# Mutating a nanobody against a bacterial response regulatory domain

The target was a bacterial response regulatory domain-containing protein, possibly just one domain of the full chain.

Target sequence: MAKRVLLVDDSPSVVQAAYDQLEERGYLIDVAYNGAEALNRIEDAVPDLIIMDLEMPKMRGDEAAEKIRANPLWVMIPIIALTAHNPESVGARTSLFNALLIKPFGFDVLLKKVEELIGPAESV

Starting nanobody (VHH): QVQLVESGGGLVQAGGTLKLSCAASGSISSFWAVAWYRQAPGKQRELVASISSDGRTEYADSVKGRFTISKDNAENTLYLRMNSLKPEDTAVYYCKAYRERRILMTSYWGQGTQVTVSS

Co-folded model of the target and the binder:
Amino acid sequence: MAKRVLLVDDSPSVVQAAYDQLEERGYLIDVAYNGAEALNRIEDAVPDLIIMDLEMPKMRGDEAAEKIRANPLWVMIPIIALTAHNPESVGARTSLFNALLIKPFGFDVLLKKVEELIGPAESV
Amino acid sequence: QVQLVESGGGLVQAGGTLKLSCAASGSISSFWAVAWYRQAPGKQRELVASISSDGRTEYADSVKGRFTISKDNAENTLYLRMNSLKPEDTAVYYCKAYRERRILMTSYWGQGTQVTVSS
Repeated sequence: MAKRVLLVDDSPSVVQAAYDQLEERGYLIDVAYNGAEALNRIEDAVPDLIIMDLEMPKMRGDEAAEKIRANPLWVMIPIIALTAHNPESVGARTSLFNALLIKPFGFDVLLKKVEELIGPAESV
Repeated sequence: QVQLVESGGGLVQAGGTLKLSCAASGSISSFWAVAWYRQAPGKQRELVASISSDGRTEYADSVKGRFTISKDNAENTLYLRMNSLKPEDTAVYYCKAYRERRILMTSYWGQGTQVTVSS
């Protein structure tokens, strides 16, 4: 079965661009637009990877990551954080994430991180 | 299943105008977004323009100011009006629709329509 990616960003243009890149690689993509929606989507179908913007309304991505890490069923799900801020400003919360990308980032960098964390969409 | 059928392509001289249409078998207002892509010979397929369900548009830098995306929800049709065409715009143009489902975003492609711009 193809691997599932949960893509979380409040910007529709970022979601569309990232979706296109991941779909072209064969990943199955679910989407959410804030941290609270992301948690609901995880309950509906557990992803192999979460790509999550930190700066979102209602619930920030770092707050959602704390809740994910606190859940024993979800604690091992890899998370790539997307942020506009310097890694130093994220501070100790960087430990919640398996990778952190600073906007603007190249989608080739994002796709490399995805493949490093969960491999290709399907094994050959 | 969603079916998308492009039309309106053809041969045009540089500086000319074309209007592409993409007819959808389902309600176009229900899609998360609809878009035009193009693929020139020997090149990767690239986004040309998109329009989201809330009406926001985006354009590739290479077509800004020359191309206009629009949709007609009553006719279930997506349009691309192409002005000031250049030979570099020669490509197969594809319509793409995005549907958000409960646990998966899906997308659908049209078959494409050829646009050829001669100098």

Residues are numbered sequentially along each chain, not by an antibody scheme. The site on the target ran from a helical stretch (Pro12 to Glu23) across an exposed strand (Leu28 to Val31) to Tyr33, with Arg4, Arg41 and Asp44 at its margin. The nanobody covered it mostly with CDR3, helped by Trp32 in CDR1, Glu58 in CDR2 and framework Tyr37.

All structures and binding effects here were computed with a model rather than measured. Every mutation was in the nanobody, and each variant was built on and compared with the current lead, initially the starting sequence.

## Variant 1: Ala33 to Asp and Thr106 to Leu

Together, Ala33 to Asp and Thr106 to Leu were predicted to destabilize the complex severely. Ala33 in CDR1 had only grazed target Gln16, as Thr106 in CDR3 had target Tyr19. The variant could not be placed reliably on the target, so its contacts were unknown. A new charge near the target's acidic helix may have been costly, but the two mutations could not be separated.

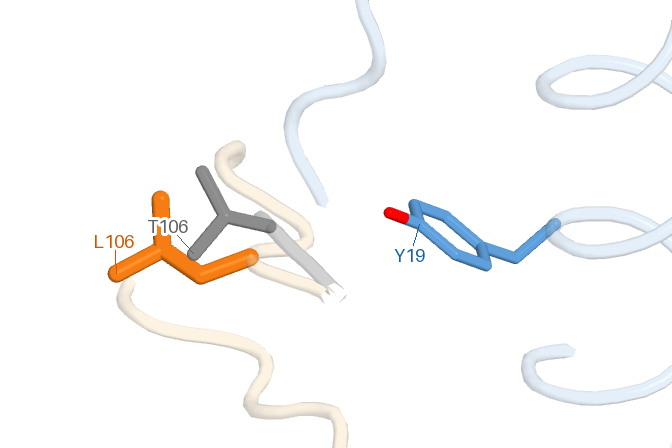
Thr106 to Leu beside target Tyr19, overlaid on the earlier design's pose, with the old side chain gray, the new one orange and the target blue. Dashes in these pictures mark polar contacts in a single prediction; only those that persist from model to model count as bonds in the text.

## Variant 2: Met105 to Leu

Predicted affinity was far lower with Met105 to Leu. This CDR3 methionine had rested against target Tyr19 and Val31 while its backbone hydrogen-bonded to Tyr19 and the backbone of Ile29. No dependable binding pose emerged with leucine. Both residues are hydrophobic, but leucine is shorter and branched, and may have fitted poorly where a flexible chain had lain.

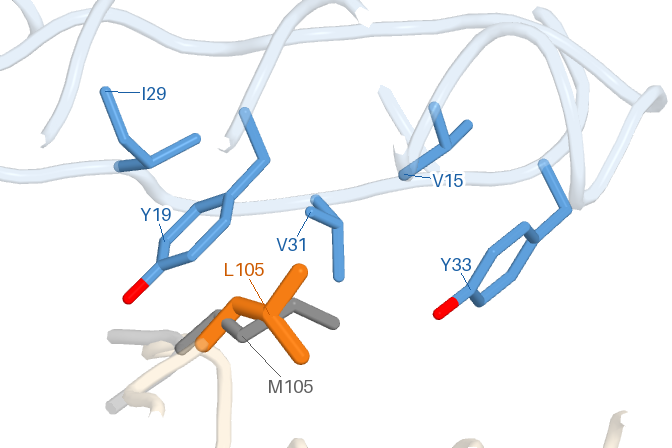
Met105 to Leu among target Val15, Tyr19, Ile29, Val31 and Tyr33.

## Variant 3: Ala35 to Phe and Arg101 to Gly

Combining Ala35 to Phe with Arg101 to Gly sharply lowered predicted affinity. Ala35 in CDR1 had made only marginal contact with target Gln16, and Arg101 in CDR3 with target Arg41. The model found no convincing arrangement for the complex. A large ring could have crowded the interface, or glycine could have loosened the loop.

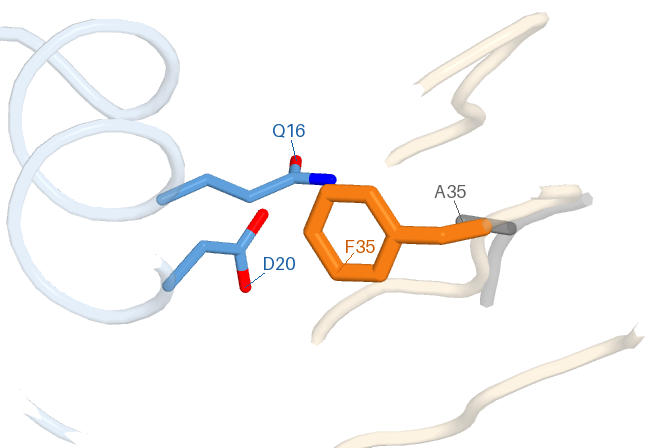
Ala35 to Phe near target Gln16 and Asp20, superimposed on the earlier design's pose.

## Variant 4: Leu104 to Arg

Leu104 to Arg left predicted affinity essentially unchanged. The CDR3 leucine had lain against target Leu28 and Ile29. Arginine kept the Leu28 contact and formed a salt bridge with Asp30, but also came close to the positive Arg4.

Nearby, nanobody Ile103 gained contacts with target Asp30 and Arg41 and a backbone hydrogen bond to Val31. Nanobody Glu100 and Arg102 lost their bonds to target Arg41, and Arg102 its salt bridge with Asp44. Gains and losses apparently canceled, and the starting sequence remained the lead.

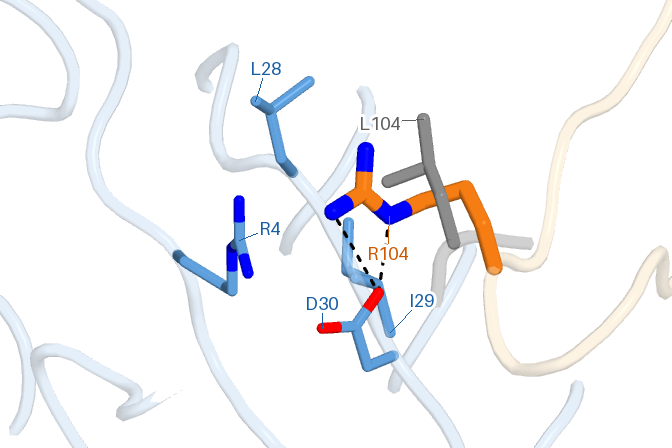
Leu104 to Arg with target Arg4, Leu28, Ile29 and Asp30.

## Variant 5: Asp54 to Gly

Asp54 to Gly made no appreciable difference to the predicted stability of the complex. Neither residue at this CDR2 position touched the target consistently, which probably explains the indifference. The mutation was not kept.

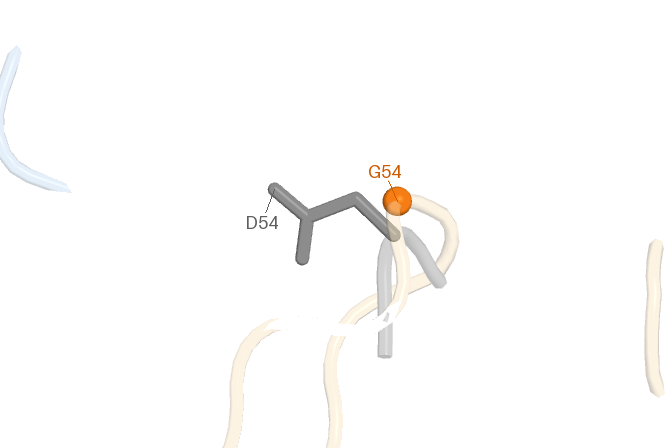
Asp54 to Gly, with no target residue near enough to be drawn.

## Variant 6: Leu104 to Arg and Thr106 to Val

Paired with Thr106 to Val, Leu104 to Arg was predicted to stabilize the complex, and this variant became the current lead. Arg104 again bridged to target Asp30 near Arg4, this time touching both Leu28 and Ile29. Nanobody Ile103 again settled against target Asp30 and Arg41 and bonded to the Val31 backbone, giving up its bond to Arg4. Glu100 and Arg102 lost their bonds to target Arg41, but the Arg102 salt bridge with Asp44 survived.

Since Arg104 alone had been neutral, the gain seemed to require Val106, by itself or in combination. Like threonine, valine only brushed target Tyr19, so direct contact did not explain it. Replacing a hydroxyl with a methyl may have helped the loop hold its extended shape.

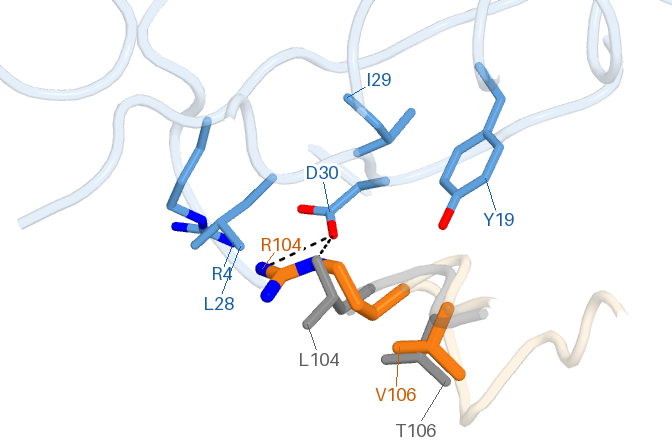
Leu104 to Arg and Thr106 to Val with target Arg4, Tyr19, Leu28, Ile29 and Asp30.

## Variant 7: Tyr98 to Phe and Val106 to Tyr

Predicted affinity fell steeply with Tyr98 to Phe plus Val106 to Tyr. In the lead, CDR3 Tyr98 sat against target Gln16, Tyr19 and Asp20 and hydrogen-bonded to Gln16 and Asp20. Phenylalanine preserved the packing but, having no hydroxyl, lost those bonds. Nanobody Tyr37 picked up contacts with the same polar pair, evidently without making up the loss.

Tyr106 hardly reached target Tyr19 despite its size. The missing hydroxyl at 98 was a plausible cause, though the bulkier residue at 106 may have contributed.

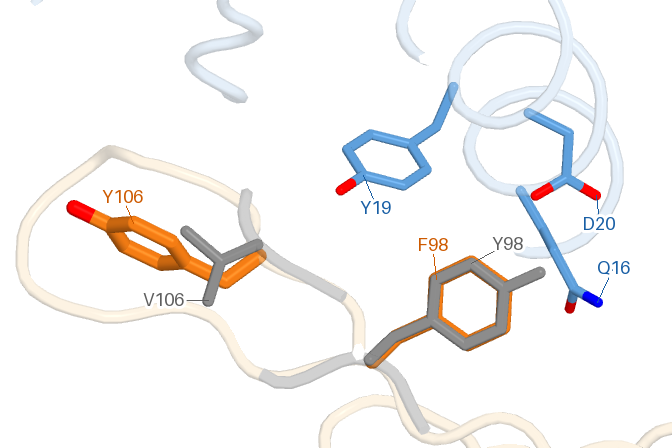
Tyr98 to Phe and Val106 to Tyr beside target Gln16, Tyr19 and Asp20.

## Variant 8: Ala35 to Leu and Ile103 to Phe

Ala35 to Leu with Ile103 to Phe was predicted to destabilize the complex greatly. Ala35 had scarcely met target Gln16, whereas Ile103 had been wedged against Asp30 and Arg41 with its backbone bonded to Val31. The variant yielded no trustworthy pose. Both replacements added bulk, so crowding at either position was possible.

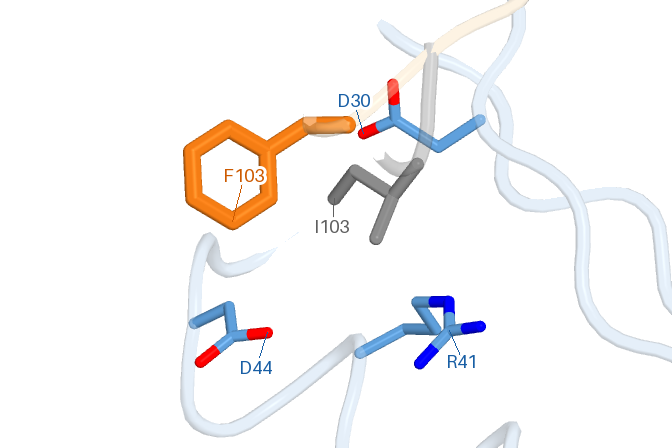
Ile103 to Phe near target Asp30, Arg41 and Asp44, laid over the earlier design's pose.

## Variant 9: Met105 to Leu

On the current lead, Met105 to Leu lowered predicted affinity. Leucine retained methionine's contacts with target Tyr19 and Val31 and the backbone bond to Ile29. With no interaction visibly lost, the inference was that leucine filled the same space less well.

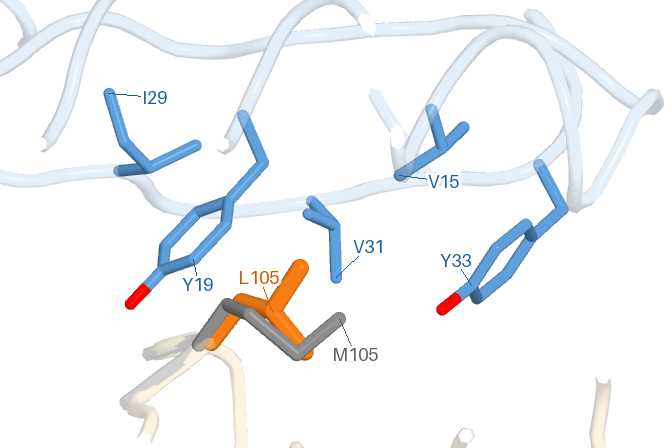
Met105 to Leu surrounded by target Val15, Tyr19, Ile29, Val31 and Tyr33.

## Variant 10: Glu100 to Gln

Predicted affinity held about steady with Glu100 to Gln. The CDR3 glutamate had touched target Val31 and Tyr33 and hydrogen-bonded to Tyr33. Glutamine kept the Tyr33 interactions and traded packing against Val31 for a hydrogen bond to its backbone, which an amide can donate. The exchange looked roughly even, and Glu100 stayed.

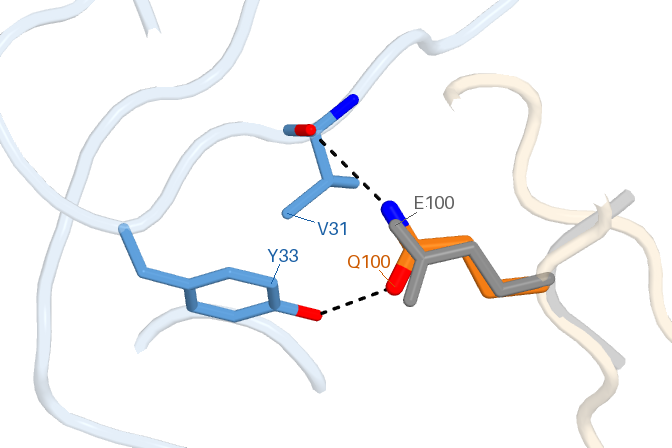
Glu100 to Gln next to target Val31 and Tyr33.

## Variant 11: Arg102 to Gly

Arg102 to Gly raised predicted affinity and was carried into the current lead. The CDR3 arginine had formed a salt bridge with target Asp44, while glycine made no lasting contact, so the contacts did not account for the gain. Exposed salt bridges often contribute little, and glycine's backbone freedom may have eased the turn leading into Ile103.

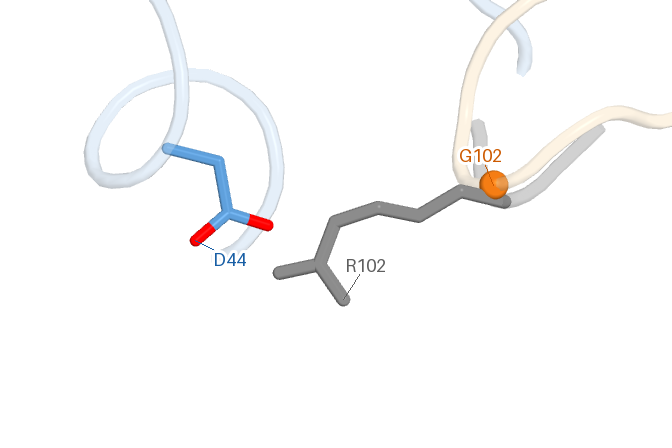
Arg102 to Gly near target Asp44.

## Variant 12: Val34 to Met and Met105 to Leu

The combination of Val34 to Met and Met105 to Leu was predicted to destabilize the complex. Position 34 in CDR1 stayed clear of the target with either residue. Leu105 retained the contacts with target Tyr19, Ile29 and Val31, but nanobody Glu100 no longer lay snugly against Val31 and Tyr33. The result matched leucine's earlier behavior and left the effect of Met34 unresolved.

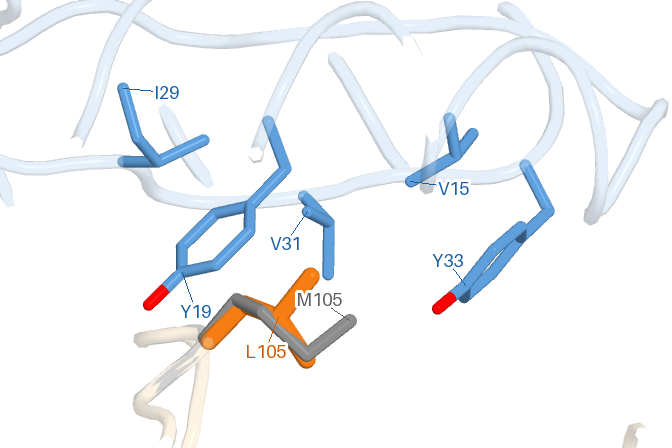
Met105 to Leu with target Val15, Tyr19, Ile29, Val31 and Tyr33.

## Variant 13: Ile103 to Val and Ser107 to Ala

With Ile103 to Val and Ser107 to Ala, predicted affinity was much lower. Valine kept isoleucine's contacts with target Asp30, Arg41 and Val31, though it offered less surface. At CDR3 position 107, alanine still touched target Tyr19 and bonded to it through the backbone, but the serine's side-chain hydrogen bond was gone. Nanobody Met105 gained a backbone bond to Tyr19. Thinner packing, the lost hydroxyl or both could have been responsible.

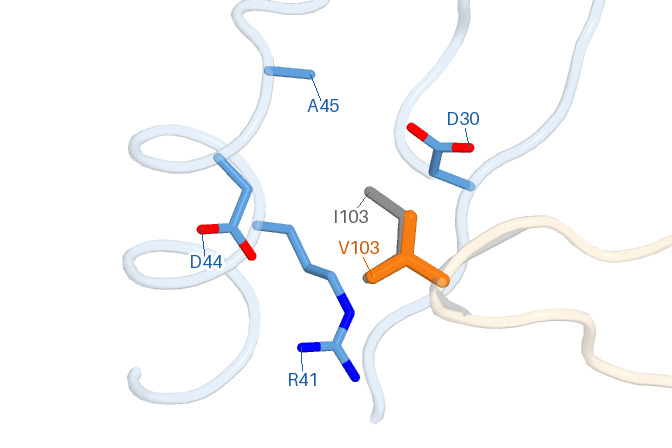
Ile103 to Val beside target Asp30, Arg41, Asp44 and Ala45.

## Variant 14: Glu100 to Gln

In the lead carrying Gly102, Glu100 to Gln was predicted to destabilize the complex. As before, glutamine kept the interactions with target Tyr33 and swapped Val31 packing for a bond to its backbone. The contacts therefore did not explain why a previously neutral mutation now carried a cost. Its effect seemed to depend on the neighboring loop sequence.

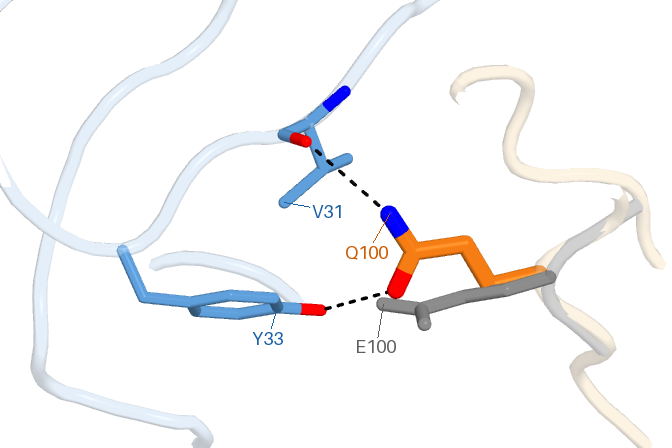
Glu100 to Gln alongside target Val31 and Tyr33.

## Variant 15: Glu100 to Asp and Met105 to Leu

A large drop in predicted affinity followed Glu100 to Asp with Met105 to Leu. The shorter aspartate lost target Val31 and Tyr33 and formed a salt bridge with Arg41, close to the like-charged Asp30. Leu105 kept its contacts and added a backbone bond to target Tyr19.

Nanobody Ile103 lost its hold on target Asp30, Val31 and Arg41, while Trp32 gained contact with Tyr33, and Ser52 and Arg56 with Pro12. The drop exceeded those of the preceding Leu105 variants that held a pose, suggesting that Asp100 added to the damage by shifting the loop.

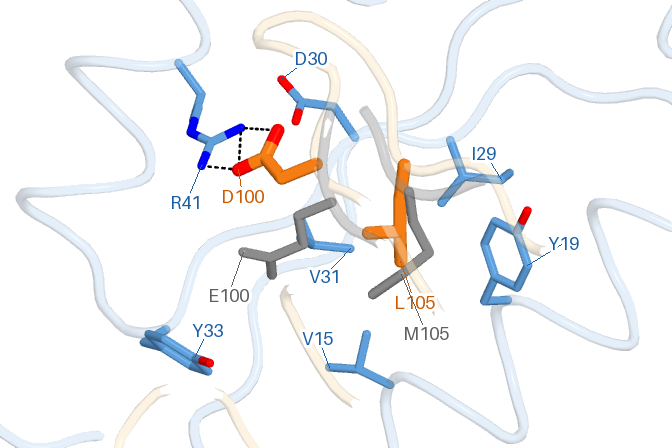
Glu100 to Asp and Met105 to Leu with target Val15, Tyr19, Ile29, Asp30, Val31, Tyr33 and Arg41.

## The resulting design

Variant 11 was the best overall, carrying Arg102 to Gly, Leu104 to Arg and Thr106 to Val. Its interface was modelled with confidence, and its predicted affinity was higher than that of the starting nanobody.

Final sequence: QVQLVESGGGLVQAGGTLKLSCAASGSISSFWAVAWYRQAPGKQRELVASISSDGRTEYADSVKGRFTISKDNAENTLYLRMNSLKPEDTAVYYCKAYRERGIRMVSYWGQGTQVTVSS

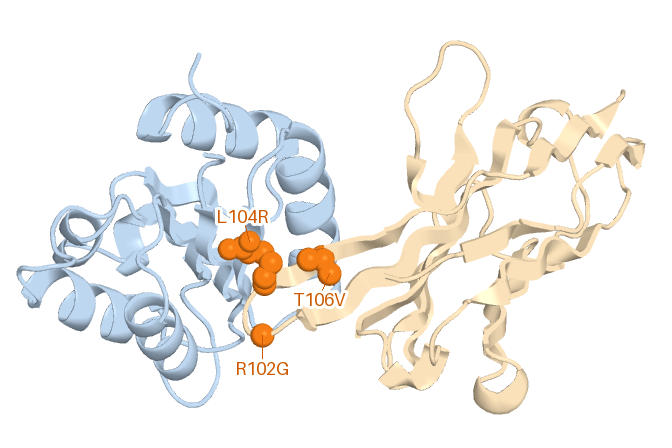
The final complex, with the target pale blue, the nanobody pale orange and side chains that differ from the start as orange spheres.

## What this target wants from a binder

Along the target's helix, the predictions favored aromatic and polar partners. Nanobody Trp32 covered Pro12, Val15 and Gln16, Lys96 paired with Asp20 and Glu23, and Tyr37 bonded to Asp20, although none of these was mutated. The hydroxyls of Tyr98 and Ser107 looked worth keeping for target Gln16, Asp20 and Tyr19, with the caveat that each was removed only alongside another mutation.

Along the target's strand, the predictions favored CDR3 backbone bonds to Ile29 and Val31, with isoleucine at 103 and flexible methionine at 105. They preferred glutamate at 100, long enough to reach target Tyr33, and glycine at 102. Arginine at 104, facing target Asp30, gave a predicted gain when accompanied by valine at 106.

The clearest thing to avoid was leucine at 105. Paired mutations also counseled caution with bulky residues at 35 or 106, aspartate at 33 or 100, and resizing Ile103. Salt bridges at the margin were a poor guide, since the best design did without the starting ones to target Arg41 and Asp44.